Changing a minibinder against a Roadblock/LAMTOR2 domain

Our target is a Roadblock/LAMTOR2 domain-containing protein from Micromonosporaceae.

Target sequence: MIDNRGAAVEPLPRRERSARFDGPPASAHRESLAGPDTDHAVRTQLAGLRHALPGVRGCVVAGVDGLLISHDLTGDPEPHDLAALAATTFGLGRQAGLALRHGPFRESTVHSHRGYFAVYAVSETVLLAVLGDDGLNVARLHLEARPLANRLADLLHVRTA

Starting binder sequence: SDRRFVIDFVFEDAEDLTEEELEENAREFLEQIPEAIEELLEANDDDDDDSDESLEFRAEFLADNGDALERNPQGLFRNQRIIRIIITRVD

A model of the two together, with the target as the first chain:
């Protein structure tokens, strides 16, 4: 048995984690949050990121349960697949924060030889995920994505009162 | 091979911790969630996925912006708001 080496042992995450990913859709990202005018405003904001920052391939806005709210993606991957992946990443970050008492999860980045995948908390119930190429400047991404997340929280009415 | 993944998780706050507590937290994190991390990696890198592949995990704690950790006057680490997971393929 190989401790913490993953491939040789299957140490399962906590049960609460599995149940959380299998739970019912969160009410905060039903269609009442993304009506036609709101969806257009959200898509405009998402496209703005892609136009402002070389290397951004596109992005999605989704519930933390993985349900897609809006997107600015063409081609692969499908927006629903990226939303699901982003929800997994968000859940892992929240679980780590709870287990380690690190406060609310804010953002995560995955970097590999194929590029970047970044997830930002928009609120407790909504996330923004960004897909980028190898050449993406991640520092600039954070500078652009955090104000975008704040604007999305306002547009979707998910910021705390 | 040169297949390495770096995953950063960034949090709004962090408790002040002793070095021993920080090491225990890193160990606990790496023991509890490697399956979820492997699933995340499969979704992000789909080209030579061997089911028997061994992965080595290492966790680091970093201050804001990736700076090295600082100690407070009581000797506790503080402001470790970033957890960095480095994942490498081991043969």
């Amino acid at each position: 048995m190989i401790d913490n080496r993953g491939a040789a042992v299957e140490p399962l995450p906590r049960r609460e984690r599995s149940a959380r990913f299998d739970g019912p859709p969160a009410s905060a990202h039903r269609e009442s949050l993304a009506g036609p005018d709101t969806d257009h405003a959200v898509r405009t904001q998402l496209a703005g990121l892609r136009h402002a920052l070389p290397g951004v391939r596109g992005c999605v806005v989704a519930g933390v349960d993985g349900l897609l709210i809006s997107h600015d993606l063409t081609g692969d991957p499908e927006p629903h697949d990226l939303a699901a992946l982003a929800a997994t990443t968000f859940g892992l970050g929240r679980q780590a924060g709870l287990a380690l008492r690190h406060g609310p999860f804010r953002e995560s980045t995955v970097h590999s030889h194929r590029g970047y995948f970044a997830v930002y908390a928009v609120s407790e119930t909504v996330l923004l995920a960004v897909l980028g190429d190898d050449g993406l400047n991640v520092a600039r991404l954070h500078l652009e994505a955090r104000p975008l997340a704040n604007r999305l929280a306002d547009l979707l009415h998910v910021r705390t009162a | 091979s040169d297949r390495r993944f770096v995953i950063d998780f960034v949090f709004e706050d962090a408790e002040d911790l002793t070095e021993e507590e920080l090491e225990e937290n890193a160990r606990e994190f790496l023991e509890q969630i490697p399956e979820a991390i492997e699933e995340l990696l499969e979704a992000n890198d789909d080209d030579d996925d061997d089911s028997d592949e061994s992965l080595e995990f290492r966790a680091e704690f970093l201050a804001d912006n990736g700076d090295a950790l600082e100690r407070n006057p009581q000797g506790l680490f503080r402001n470790q708001r970033i957890i960095r997971i480095i994942i490498t393929r081991v043969d």

Every structure and effect we discuss is computed rather than measured, with each outcome resting on how a model rates the predicted interface.

We begin with I33V+D47G. The binder's I33, on its first helix, rests against the target's L92, while loop residue D47 has no lasting partner. The pair has essentially no effect on predicted binding, so the starting design remains our incumbent, the best so far. V33 only grazes L92, but the binder's A36 now meets that leucine, which may compensate. G47 stays free of the target.

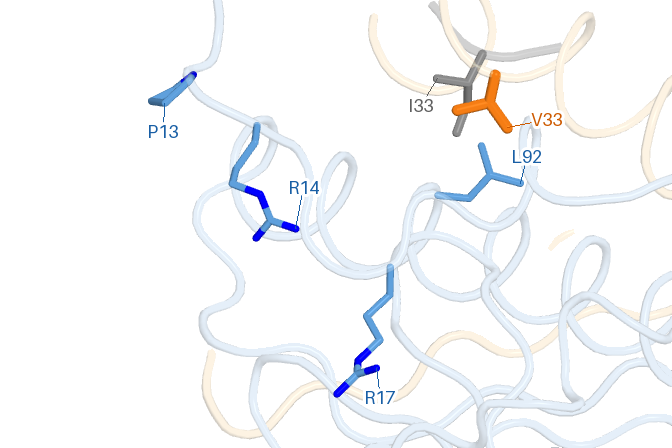
I33V near the target's L92, with the old side chain gray, the new one orange and target residues blue. These views use one predicted model apiece and draw its polar contacts as dashes; some don't hold up in repeat predictions, and the text doesn't count them.

Next comes R4L+F11V+E12D. On the binder's first strand, R4 brushes the target's H111 and S112, and F11 lies against its G93, A96, G97, H102 and F105. The binder's E12 follows in a loop, touching the target's P104 and R106. With these changes, binding is expected to weaken sharply. The model cannot place the variant reliably. Valine may be too small to replace the ring at 11, though the changes are not separated here.

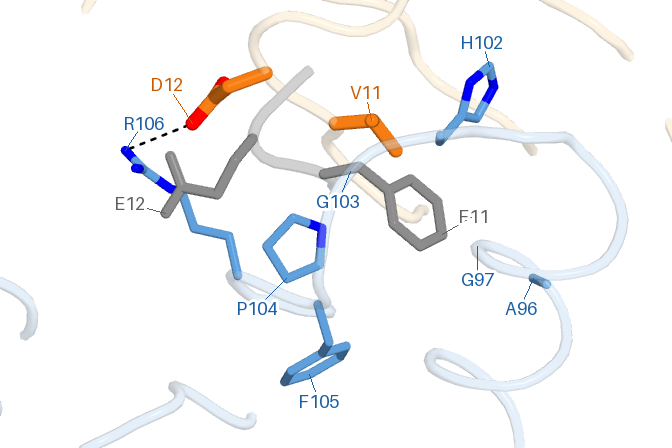
F11V and E12D beside the target's A96, G97 and H102 through R106.

F11W+N25W enlarges that same ring, along with the binder's N25, a first-helix residue touching the target's L100. The computed verdict is a large loss. There is no trustworthy arrangement to inspect. Tryptophan could crowd either site, and we cannot say which matters more.

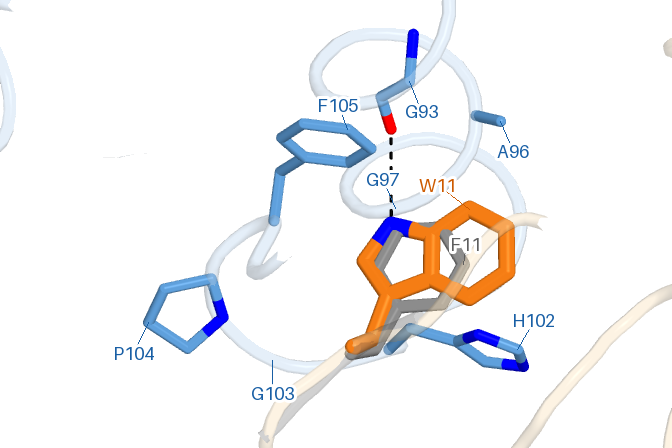
F11W among the target's G93, A96, G97, H102 and F105.

Now consider D46E+L55P. The binder's loop residue D46 just reaches the target's R114, and L55, on the second strand, skims the target's N4, R5 and G6. These changes decrease predicted affinity. The longer E46 makes a salt bridge with R114, but P55 has no stable contact, the binder shifts, and its F29 leaves the target's L100. Proline lacks the backbone NH that strands use for pairing, so it may cost more than the salt bridge returns.

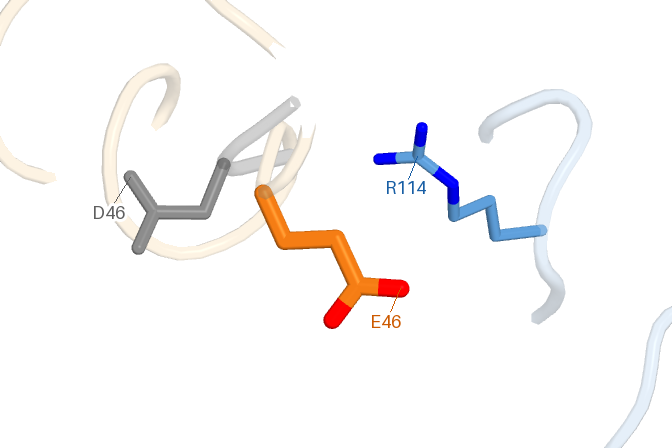
D46E and the target's R114.

In D8S+L30N+D47Q, the binder's D8 hydrogen-bonds through its backbone to the target's S108 and T109. Its helical L30 lightly touches the target's N4, and D47 is unengaged. Put simply, this variant is predicted to stick much less tightly. No dependable complex emerges. Serine keeps the same backbone groups, so one possibility is that replacing a hydrophobic leucine with asparagine unsettles the binder's fold.

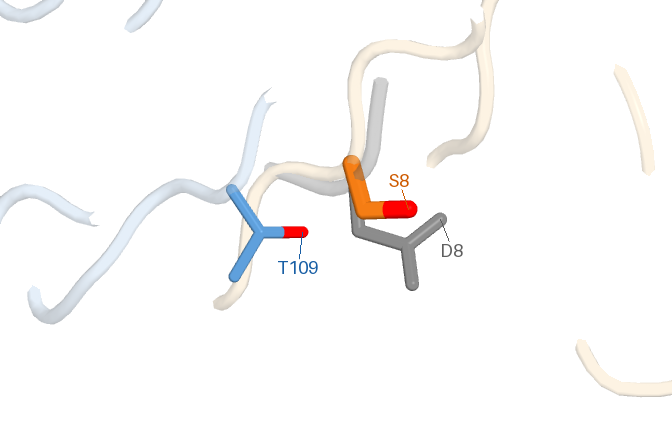
D8S next to the target's T109.

E56A+A59L alters the binder's second strand, where neither residue holds on to the target. The pair improves predicted binding and becomes the incumbent. The new side chains make no steady target contact either. Elsewhere, the binder's E15 gains a backbone hydrogen bond with the target's R101, its L17 settles against that arginine, and its F29 reaches the target's A99. The effect seems indirect, and local contacts do not explain it.

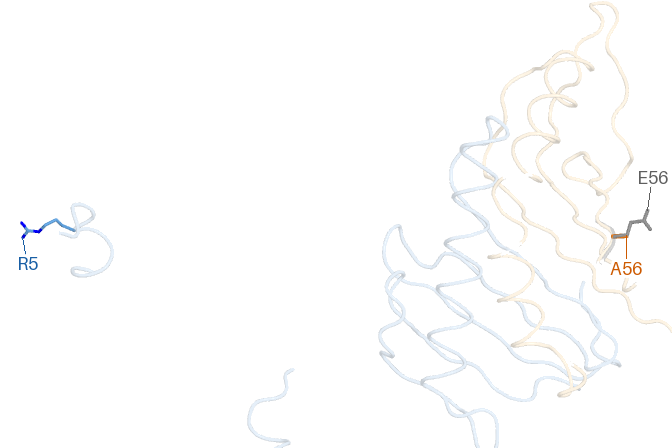
E56A with the target's R5.

We return to the first strand for I7H+F9Y. The binder's I7 leans on the target's V110, and F9 nestles among its T89, L92, G93, F105 and S108. If both changes are introduced, the model expects binding to weaken greatly. It finds no convincing way to dock the variant. Each change brings polar atoms to a largely nonpolar surface, where shedding water is probably costly.

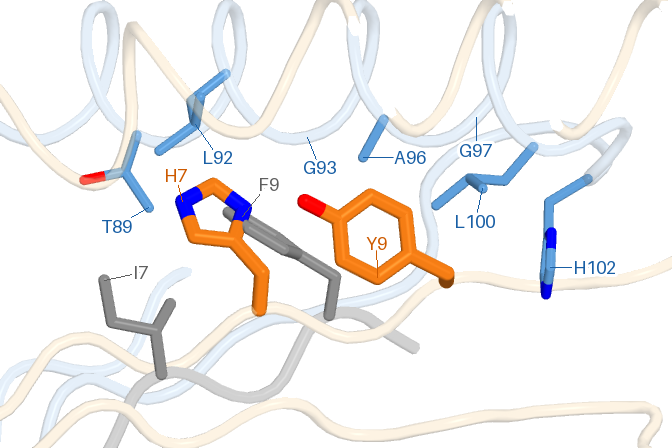
F9Y and I7H, with the variant laid onto the earlier design's pose, near the target's T89, L92, G93 and A96.

F11Q is a single change, at the binder ring that now spans the target's G93, A96, G97 and H102 through F105. The predicted verdict is a heavy loss. The binder's position becomes uncertain. This incumbent apparently depends on the phenylalanine, whose flat face can lie close against glycines in a way a flexible amide cannot easily match.

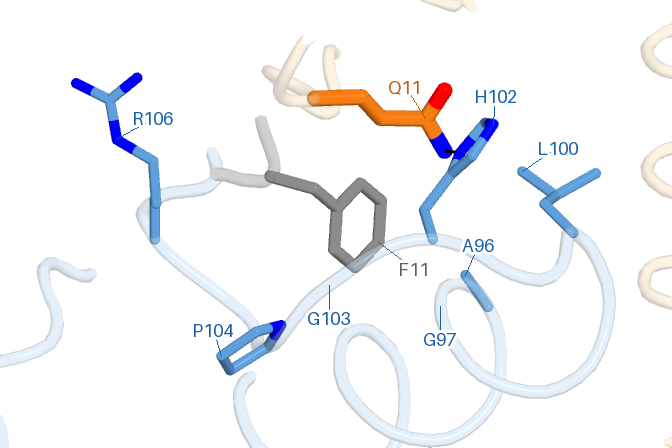
F11Q beside the target's A96, G97, H102, G103 and P104.

Take V6T+N25R+N44F. The binder's V6 pairs backbones with the target's H111, and N25 touches its L100. The binder's N44, late in the first helix, makes only glancing contact with the target's L85, V110, S112, R114 and F117. Together the changes increase modelled affinity, and we carry them all forward. T6 keeps the pairing. R25 hydrogen-bonds to the backbone of the target's A99 and lies along L100 and R101, despite sharing R101's positive charge. F44 presses against L85, V110 and F117. Covering that hydrophobic patch is a plausible benefit, but no change is tested alone.

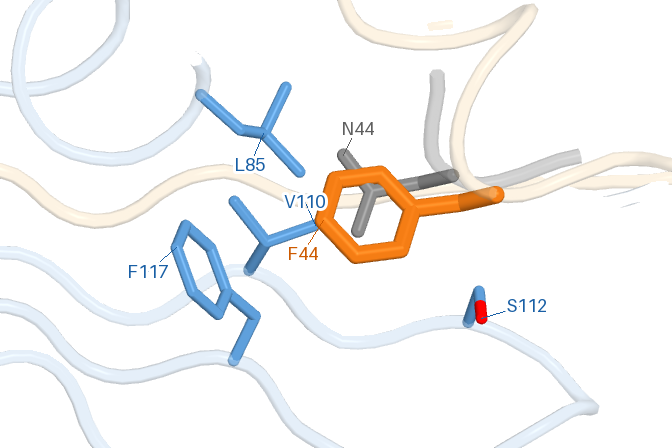
N44F among the target's L85, V110, S112 and F117.

On this background we try F11Q+D45M. The binder's F11 still occupies its site by the target's G93, G97 and F105, and loop residue D45 grazes the target's H113. The variant is predicted to stick about as tightly as before, and the incumbent stays. Q11 hydrogen-bonds to the backbones of G93 and F105 and touches the target's H102, while M45 has no regular partner. Those bonds, or the added support around the binder's F44, may make the ring less critical here. An indirect contribution from M45 is also possible.

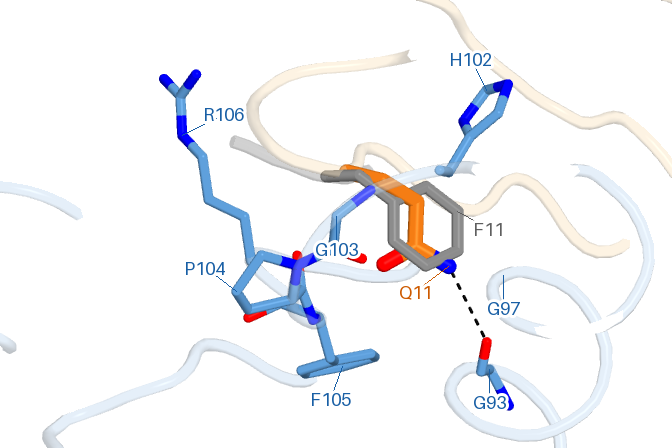
F11Q, with the old binder laid onto the new pose, near the target's G93, H102 and F105.

F11Q+D13E+F61N replaces the same ring and two other binder residues. D13, in the following loop, hydrogen-bonds to the backbone of the target's G103, and F61, on the second strand, rests on the target's L100. The combination weakens predicted binding. Q11 bonds as it just did, E13 keeps only the backbone-to-backbone link, and N61 loses L100 as the binder moves. Removing two neighbouring aromatic rings may give up too much hydrophobic contact.

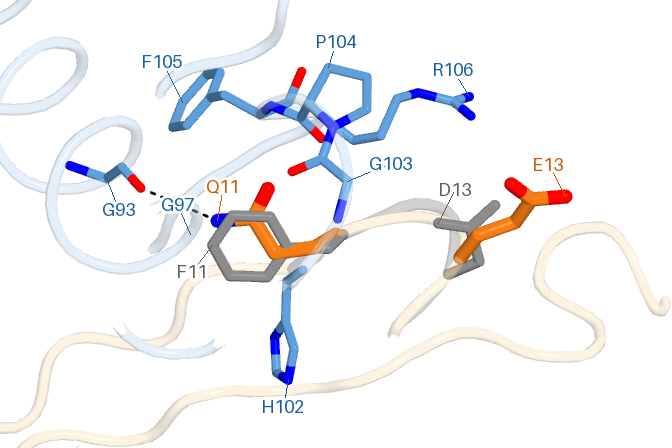
F11Q and D13E near the target's G93, H102, G103 and F105.

Now F5L, on the binder's first strand, where the phenylalanine sits against the target's S112. With this change, binding is expected to improve, and we have a new incumbent. L5 touches both S112 and the target's V110. The binder shifts, bringing its F9 to the target's T89 and letting its E39 hydrogen-bond to the target's T88. The smaller, branched side chain probably lets the strand seat better, and this time the credit belongs to one change.

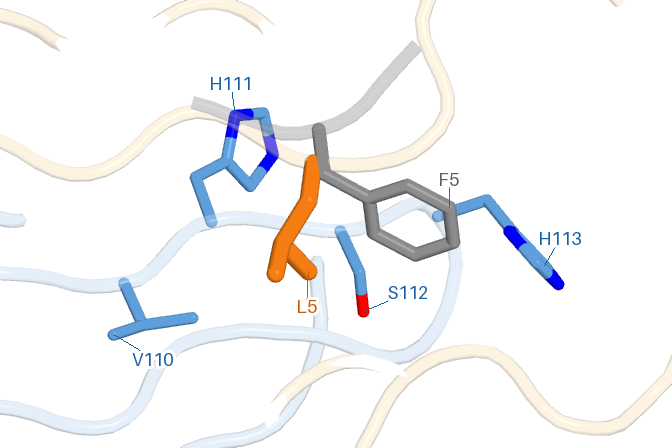
F5L alongside the target's V110, H111, S112 and H113.

R3K+D13E+N65D changes three binder loop residues. R3 and N65 have no persistent target contact, and D13 bonds to the target's G103. The computed verdict is a gain, so this variant takes over. K3 makes a backbone hydrogen bond to the target's H113, E13 retains the backbone pairing with G103, and D65 stays unengaged. As the binder readjusts, its F11 regains the target's A96 but leaves G93, and L5 loses the target's V110. These trades do not clearly explain the result.

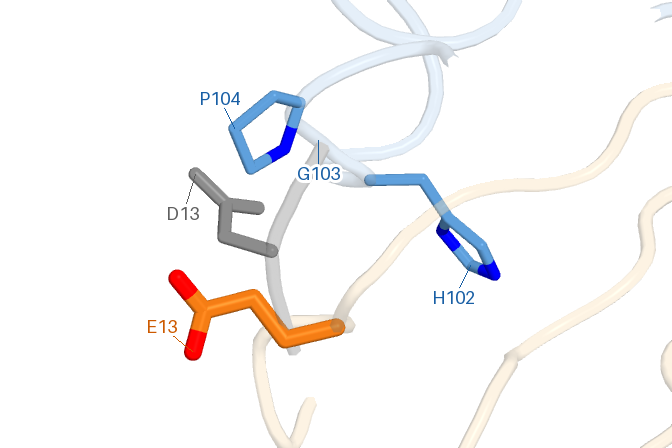
D13E by the target's H102, G103 and P104.

Next is E12D+E39A+E42R. The binder's E12 pairs backbones with the target's P104 and forms a salt bridge with its R106. On the first helix, E39 touches the target's L85 and hydrogen-bonds to its T88, while E42 has no partner. The changes leave predicted affinity about the same, and we do not keep them. D12 preserves the glutamate's contacts, A39 only brushes L85, and R42 finds no partner, although the binder shifts. The bond to T88 appears dispensable.

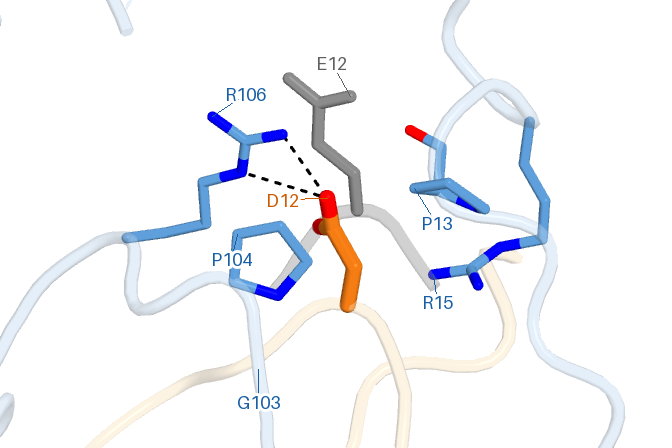
E12D near the target's G103, P104 and R106.

E12D by itself shortens the binder's acid facing the target's P104 and R106. Put simply, the binder is modelled to stick much as before, leaving the incumbent in place. Both the backbone bond and the salt bridge survive, probably because the long arginine can reach either acid. This suggests that the earlier loss with R4L+F11V+E12D came from the other changes, although the background differs.

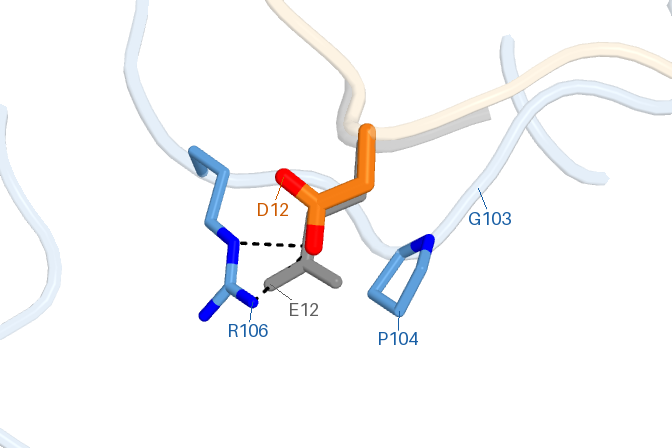
E12D with the target's G103, P104 and R106.

In F11Q+I33V, the binder's F11 starts against the target's A96, G97 and H102 through F105, and I33 against its L92. The pair weakens predicted binding. Q11 hydrogen-bonds to the backbones of the target's G93 and G103, V33 loses L92, and the binder shifts. Each change has appeared in a neutral variant, but thinning both hydrophobic contacts may be more than this incumbent can absorb.

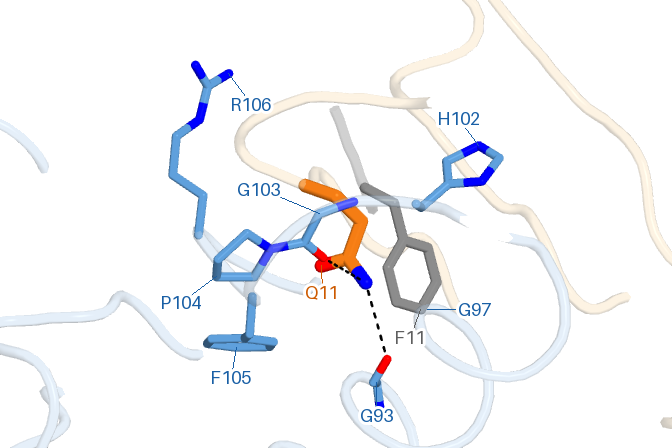
F11Q among the target's G93, G97, H102, G103 and F105.

E23I+E60D changes a glutamate on the binder's first helix and another on its second strand, neither in steady contact with the target. If they are introduced, binding is predicted to stay about the same, so the incumbent stands. The replacements also stay out of the interface, which likely explains the indifference.

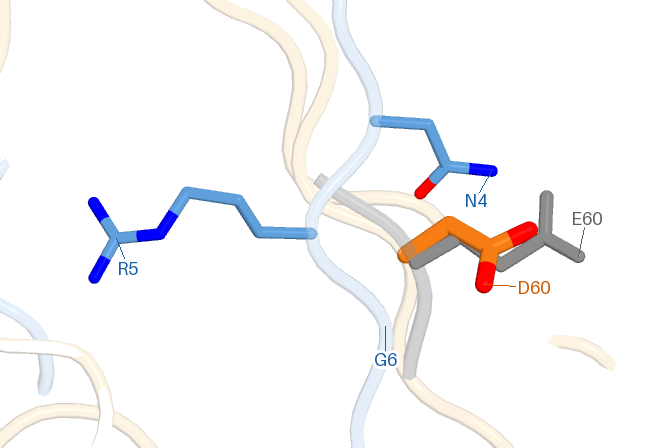
E60D, with the old binder laid onto the new pose, and the target's N4, R5 and G6.

The best design overall therefore carries R3K+F5L+V6T+D13E+N25R+N44F+E56A+A59L+N65D. Its interface is modelled with confidence, and its predicted binding is far better than that of the start.

Final binder sequence: SDKRLTIDFVFEEAEDLTEEELEERAREFLEQIPEAIEELLEAFDDDDDDSDESLAFRLEFLADDGDALERNPQGLFRNQRIIRIIITRVD

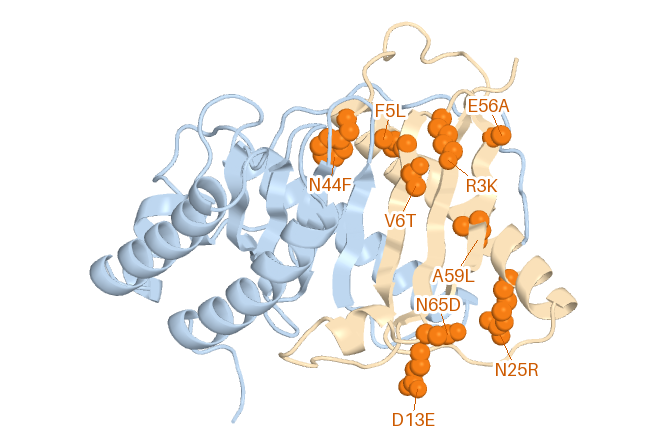
The whole final complex, with the target pale blue, the binder pale orange and side chains that differ from the start as orange spheres.

So what does this target want? The predictions favor a binder whose first strand and following loop pair backbones with the target from H111 back to G103. Along that strand they favor nonpolar side chains: leucine over phenylalanine at 5, isoleucine at 7 against the target's V110, and phenylalanines at 9 and 11 over the surface formed by the target's L92, G93, A96, G97 and F105. At binder position 12, either acid serves the target's R106.

The binder's first helix supplies further hydrophobic cover, with F29 over the target's A96 and L100, I33 on its L92, and F44 by its L85 and F117. The binder's F61 and I83 close over the target's L100 and H102. F44 and R25, which bonds to the backbone of the target's A99, are favored as part of a group, as are the indirect changes A56 and L59.

The predictions argue against polar replacements at binder positions 7 and 9 together, proline in the second strand, and removing several hydrophobic contacts at once, though those lessons come from combined changes. Above all, they favor keeping phenylalanine at binder position 11: glutamine is tolerated in one setting, but no variant replacing that ring comes out ahead.